User: My target is the N-acetyltransferase domain of SpsD, a spore coat polysaccharide biosynthesis protein from Bacillus subtilis. Where does my 93-residue minibinder sit on it?

Target: FELGPPEPGDTEAICELARDSFTKSRYFQDPHLSRDAANEIFQEWTRNNLNGRAAVNIVAKHNGEVIGYLQGLSRDDECILDLMAVKPGFEGKRIAFHLLANLIEQPETQKHRTVTAGTQLHNVRAIRLYERMGFTAEQSYYYYHIWPGKEAK

Starting binder: MEEILNVIKEALKELEEIRKKGDKKKAYEVVIINWSPEVETAEVSVYISPMADAPLFTAEVNPKKLFKELRKRGYDVINISGDPELRFKRKLN

In silico complex, binder last:
Amino acid sequence: FELGPPEPGDTEAICELARDSFTKSRYFQDPHLSRDAANEIFQEWTRNNLNGRAAVNIVAKHNGEVIGYLQGLSRDDECILDLMAVKPGFEGKRIAFHLLANLIEQPETQKHRTVTAGTQLHNVRAIRLYERMGFTAEQSYYYYHIWPGKEAK
Amino acid sequence: MEEILNVIKEALKELEEIRKKGDKKKAYEVVIINWSPEVETAEVSVYISPMADAPLFTAEVNPKKLFKELRKRGYDVINISGDPELRFKRKLN
């Protein structure tokens, strides 16, 4: 596979990959958000990042097909790994490792003091990847959503 | 405690207006940082999620008391992650 910046024709393929790449994330776990809403959240999130919200966009391709991507944000002295996905069927090719390595070496990333990334506590594979690449766990985050409480609305 | 409750109340009015206009892809997200059983308070931030760059409000509060009070006032407070998420950092030279 090959890594590079997104090309103008890649946008729809990247957003389509995003729709179902995060189904174990917290936005798919909230019963007040429909499956379609959660799918659209990640498409919109990925598209906004491509349209200028992310300082770094990296695309992985196999035979011209988008098979993965990574988006990094610039926030003060910190570069934030915001979204990363690999297409089903390509997990065994170390694509996530190469995407993250490429992010770290990017000149834009290197302008910052730190890179940050997050993962769920039970995602041992991601934890091992971050540790191998010189990251250290420093904080824990608990997430709750609040909705108007008119159940039996 | 009362200050964060008021922020949440006003934020939820805004959420209702957004949803009336058809945007059903936003939520008010509470993030609790470095919470453990032996501490009385933790840093709690409230966001209009997703893609918020900054919290609406941050305070040191007891999260259990906050959630108890929100539920008492009729809000639906949902644990959407179960176990915590870990945040990792790598320094760049």

Reply: The site centers on the target's strands from Thr114 to Gln120 and Thr136 to Pro148, with neighboring helices and loops. The binder lays its own strands alongside them. Every structure and effect described here is predicted, and none is measured. Each variant is compared with the template, meaning the best design so far.

User: My colleague thinks changing methionine 51 to tryptophan weakens binding. Is that true?

Reply: No, predicted binding is comparable, so the template stays. In a binder loop, Met51 rests against the target's Glu44, Trp45, Asn48 and Arg53. Tryptophan keeps those neighbors, reaches target Ile41 and adds a backbone hydrogen bond to Arg53, without evident benefit.

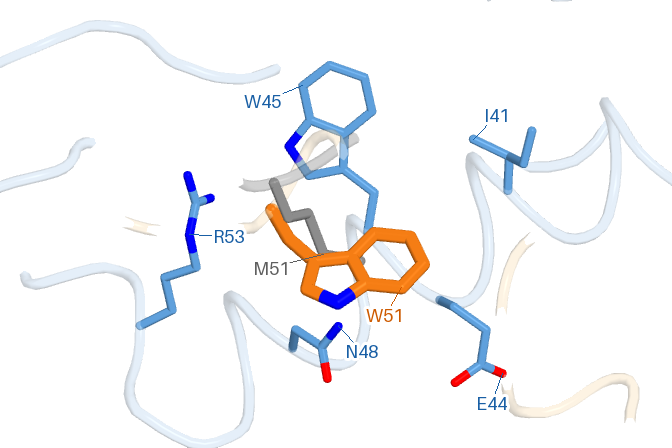
Methionine 51 to tryptophan, with the old side chain gray, the new one orange, and target Ile41, Glu44, Trp45, Asn48 and Arg53 blue. The close-ups each come from a single predicted structure, whose polar contacts are dashed; the text follows the consensus of the predictions, so the two can differ.

User: Does glutamate 29 to methionine disrupt association?

Reply: No, modelled association is unaffected, and glutamate stays. In the binder's first strand, Glu29 forms a salt bridge with target Arg26 and a hydrogen bond to His145. Methionine loses both and pairs its backbone with target Ile146, while binder Val31 pairs with target Tyr144. The strand apparently slides by one residue, which may compensate.

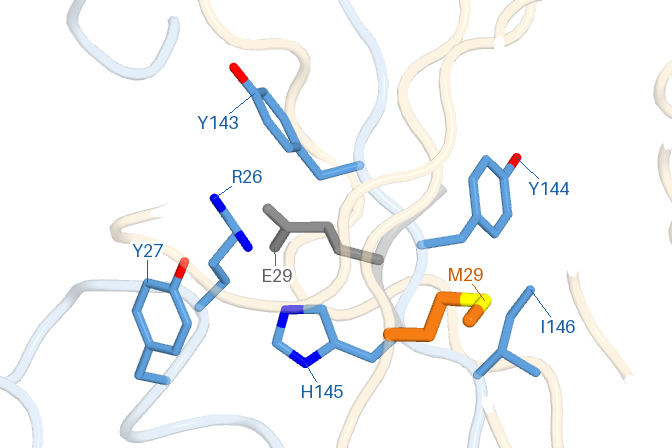
Glutamate 29 to methionine, with target Arg26, Tyr144, His145 and Ile146.

User: Does tyrosine 75 to phenylalanine, together with asparagine 79 to glutamate, sacrifice binding strength?

Reply: No, predicted strength is preserved, though neither edit is adopted. Both lie in the binder's fourth strand. Without its hydroxyl, the ring at 75 still meets target Ile146 and also reaches Ala152. Position 79 leans on target Tyr144 either way.

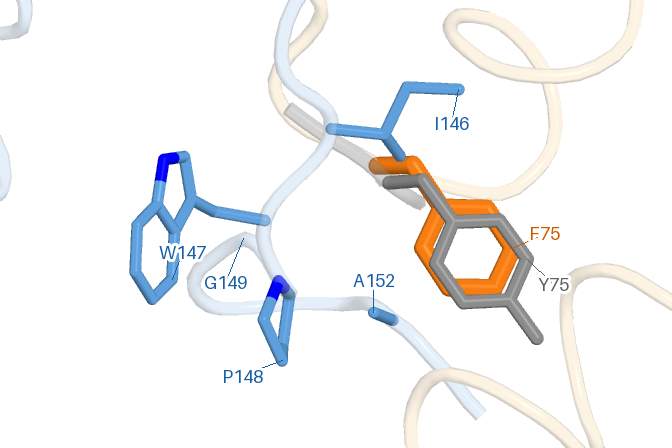
Tyrosine 75 to phenylalanine, with target Ile146, Pro148 and Ala152.

User: If we change arginine 87 to tryptophan, does the binder hold on any differently?

Reply: Not really; the computed hold is the same, so arginine remains. Both side chains, on the binder's fifth strand, touch target Gly118 and Tyr141. Tryptophan trades packing against target Gln139 for Ile80, Thr116 and Ala117. The backbone hydrogen bonds to target Glu138 and Gln139 persist and may matter more.

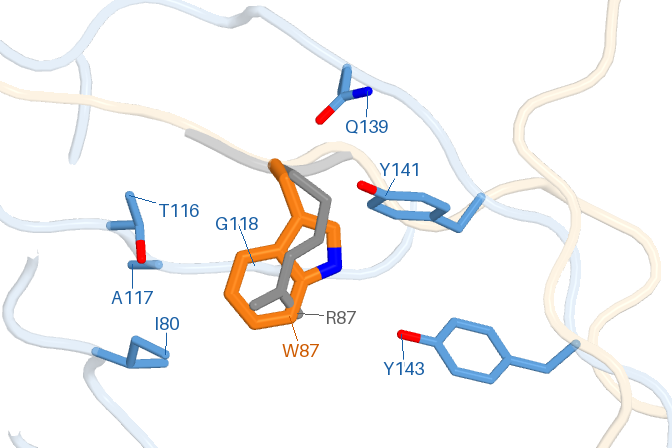
Arginine 87 to tryptophan, with target Ile80, Thr116, Gln139 and Tyr141.

User: Gain, loss or no change from asparagine 79 to aspartate plus isoleucine 80 to phenylalanine?

Reply: A predicted gain, and this variant becomes the template. Binder Asp79 still touches target Tyr144. In the adjoining loop, Phe80 retains isoleucine's contacts with target Arg26, Asp30 and Tyr143 through His145, and adds Gln29. Binder Ser81 also picks up target Tyr142 and Tyr144. A broad ring may suit this aromatic patch, but the edits arrive together, so neither can be credited alone.

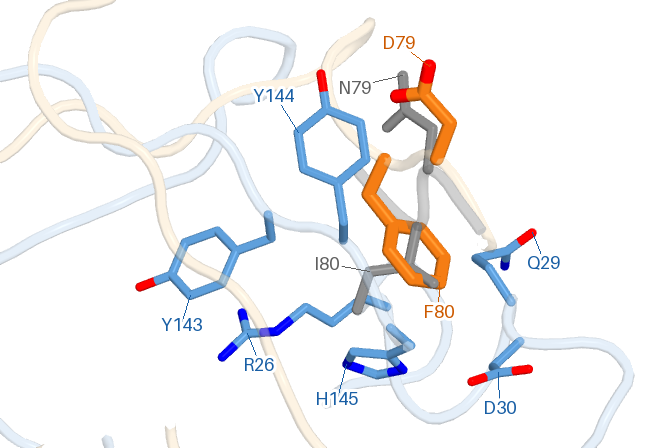
Asparagine 79 to aspartate and isoleucine 80 to phenylalanine, with target Arg26, Gln29, Asp30 and Tyr143 through His145.

User: Does the binder bind better with proline 84 to isoleucine?

Reply: No, it is expected to bind about the same, and proline stays. Either loop residue pairs its backbone with target Leu121 and nestles against Leu121 and Tyr142. Isoleucine also touches target Ser140, apparently to little effect.

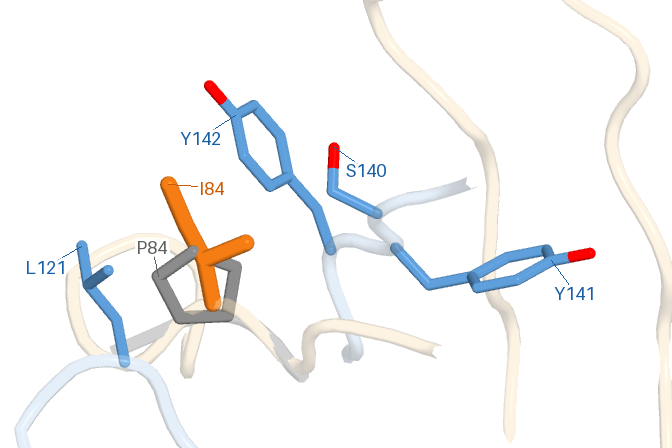
Proline 84 to isoleucine, with target Leu121, Ser140 and Tyr142.

User: My colleague suspects the arginine 90 to serine variant binds more poorly. Do you agree?

Reply: No, computed binding is comparable, and the template is unchanged. On the fifth strand, Arg90 touches target Ile104, Gly134 and Phe135 and hydrogen bonds to the Met133 backbone. Serine keeps only Phe135 and the existing backbone pairing with target Val115, suggesting that the long side chain is dispensable.

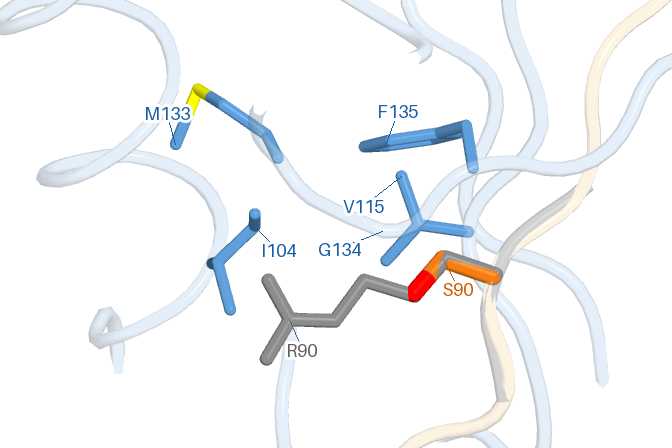
Arginine 90 to serine, with target Ile104, Val115, Met133 and Phe135.

User: Does lysine 89 to methionine disrupt association?

Reply: No, predicted association is unaffected, so lysine stays. Methionine preserves this strand position's contacts with target Thr114, Thr116 and Glu138, and its backbone pairing with Thr136. The salt bridge to Glu138 disappears, so it probably contributes little.

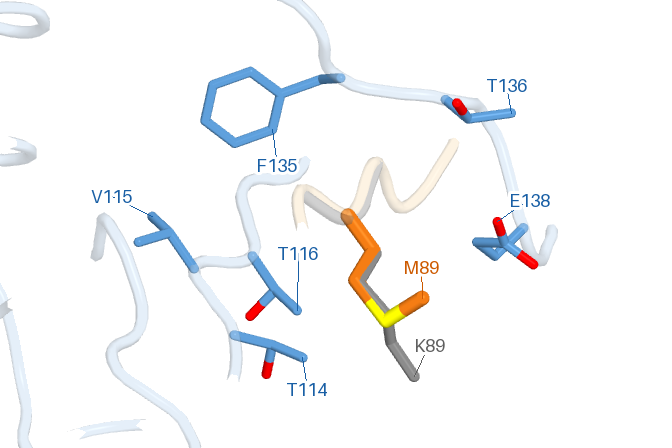
Lysine 89 to methionine, with target Thr114, Thr116, Thr136 and Glu138.

User: Does glutamate 29 to tryptophan sacrifice binding strength?

Reply: No, modelled strength is preserved, and the template keeps glutamate. The salt bridge to target Arg26 and hydrogen bonds to Tyr27 and His145 give way to packing against target Tyr27, His145 and Trp147. Aromatic contact plausibly offsets the lost polar bonds.

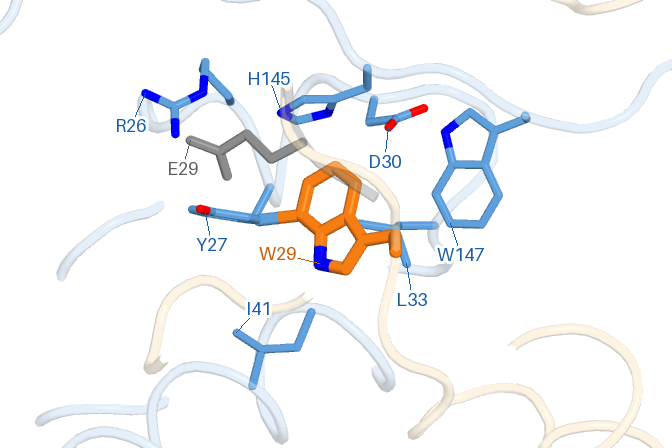
Glutamate 29 to tryptophan, with the old binder overlaid on the new pose beside target Arg26, Tyr27, His145 and Trp147.

User: If we swap in the leucine 12 to asparagine variant, does the hold change?

Reply: Not really, according to the prediction, so leucine remains. From the binder's first helix, Leu12 lies against target Ile146 and Trp147, whereas polar asparagine only grazes Pro148. Binder Leu15 and Arg19 also lose touch with target Trp147, which suggests this helix plays a secondary role.

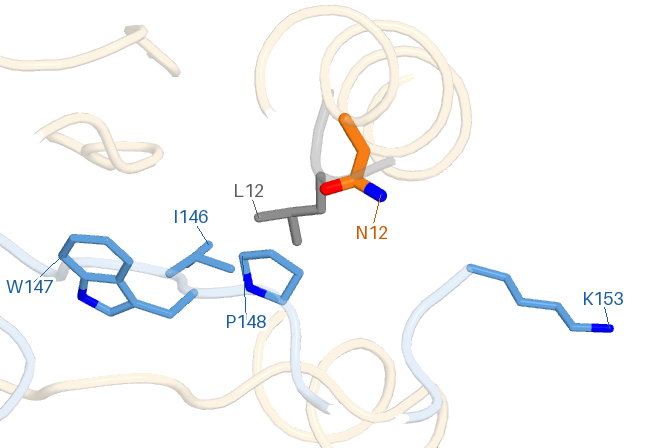
Leucine 12 to asparagine, with target Ile146, Trp147 and Pro148.

User: Gain, loss or no change from valine 31 to leucine?

Reply: A computed gain, and the edit joins the template. On the first strand, Val31 sits against target Tyr141 and Tyr143. Leu31 instead meets target Ile146 through both packing and backbone pairing, while binder Tyr28 gains the target's helical Ala37, Glu40 and Ile41. The strand seems to change register, meaning which residues pair across strands, so the benefit may reflect that whole rearrangement.

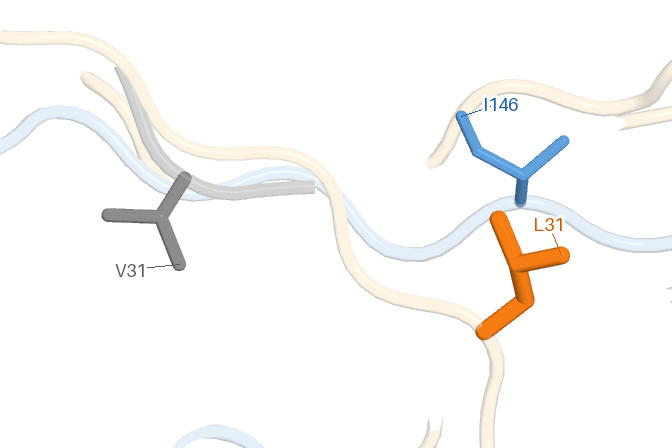
Valine 31 to leucine, with the old binder overlaid on the new pose beside target Ile146.

User: Is binding better with aspartate 79 to tryptophan?

Reply: No, predicted binding is worse, and aspartate stays. Tryptophan still touches target Tyr144 and even adds a hydrogen bond to it, so the local contacts do not explain the loss. Elsewhere, binder Tyr28 loses packing against target Ala37 and Glu40, and binder Val30 leaves target Trp147. The bulky ring may unsettle the first strand.

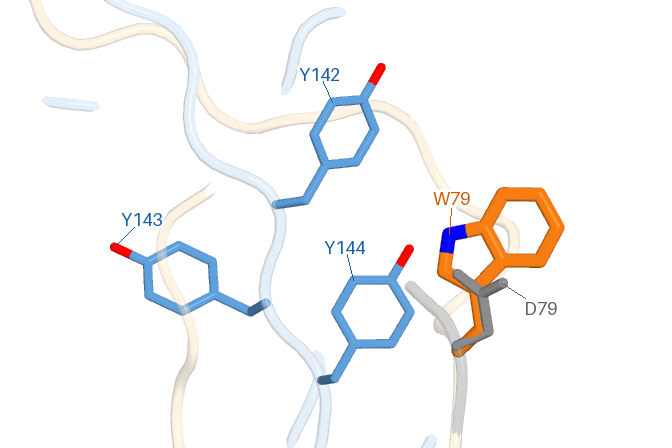
Aspartate 79 to tryptophan, with target Tyr142, Tyr143 and Tyr144.

User: My colleague expects poorer binding from lysine 89 to isoleucine. What is your opinion?

Reply: Modelled binding is comparable, and lysine is retained. Isoleucine maintains the backbone pairing with target Thr136 and the contact with Glu138, and adds Thr114. As with methionine, a positive charge seems unnecessary here.

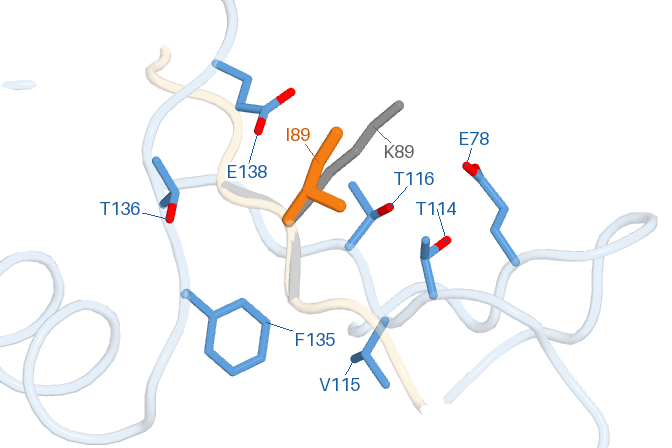
Lysine 89 to isoleucine, with target Thr114, Thr136 and Glu138.

User: Does tyrosine 28 to asparagine disrupt association?

Reply: No, computed association is unaffected, and the template stands. On the first strand, Tyr28 touches target Ala37, Glu40 and Ile41 and hydrogen bonds to Glu40. The smaller asparagine also bonds to Glu40 and still reaches Ala37 and Ile41, which may be enough.

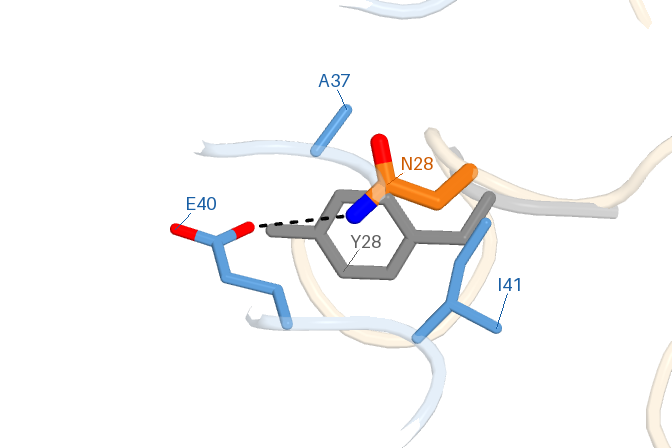
Tyrosine 28 to asparagine, with target Ala37, Glu40 and Ile41.

User: Does tyrosine 28 to valine sacrifice binding strength?

Reply: No, predicted strength improves, and this variant becomes the template. Position 28 leaves the target's helix to pack against Ile146 and pair with its backbone, restoring the starting register. Binder Ile8 and Leu15 regain target Ile146 and Trp147, respectively. Valine favors strands and, unlike tyrosine or asparagine, has no side-chain hydrogen bond to offer target Glu40, which may encourage this alignment.

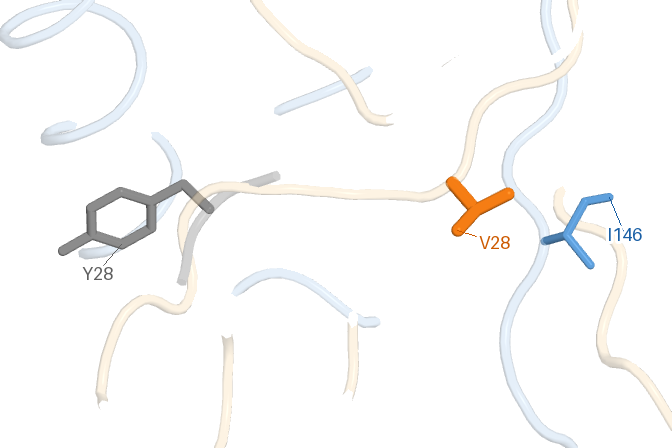
Tyrosine 28 to valine, with the old binder overlaid on the new pose beside target Ile146.

User: Which design is best overall?

Reply: The best combines tyrosine 28 to valine, valine 31 to leucine, asparagine 79 to aspartate and isoleucine 80 to phenylalanine. It is predicted to bind far better than the start, and its interface is modelled with confidence.

Final binder: MEEILNVIKEALKELEEIRKKGDKKKAVEVLIINWSPEVETAEVSVYISPMADAPLFTAEVNPKKLFKELRKRGYDVIDFSGDPELRFKRKLN

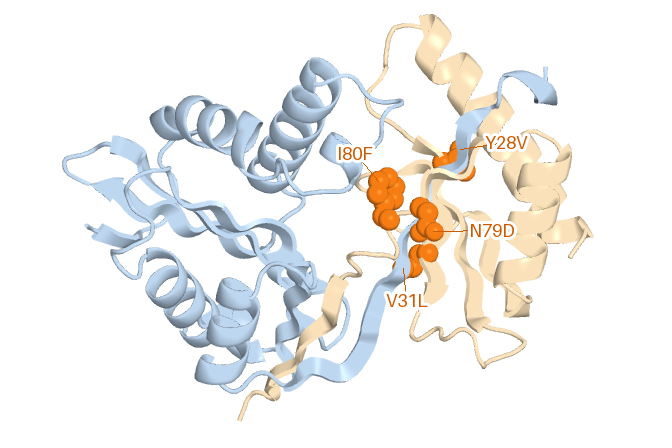
The final complex, with the target pale blue, the binder pale orange and side chains that differ from the start as orange spheres.

User: What does this target want from a binder?

Reply: The predictions favor extensive backbone pairing. Binder positions 28, 30, 32 and 34 follow one edge of the target's Ser140 to Trp147 stretch, and 76, 78 and 80 follow the other. Binder residues 85 to 90 run between two target strands, with Phe88 against target Ile127, Tyr130 and Phe135.

For side chains, they favor a compact, branched valine at 28 against target Ile146, and leucine at 31, which ends up against target Tyr141 and Tyr143, although its gain appears in another register. They also favor a small aspartate at 79 together with an aromatic phenylalanine at 80. Binder positions 12, 29, 51, 84, 87, 89 and 90 tolerate the alternatives tried.

The predictions argue against tryptophan at 79, and against adding bulk merely for more contact, since tryptophan brings no gain at 29, 51 or 87. Avoid assuming that the first strand stays put, because a single edit can change its partners on the target.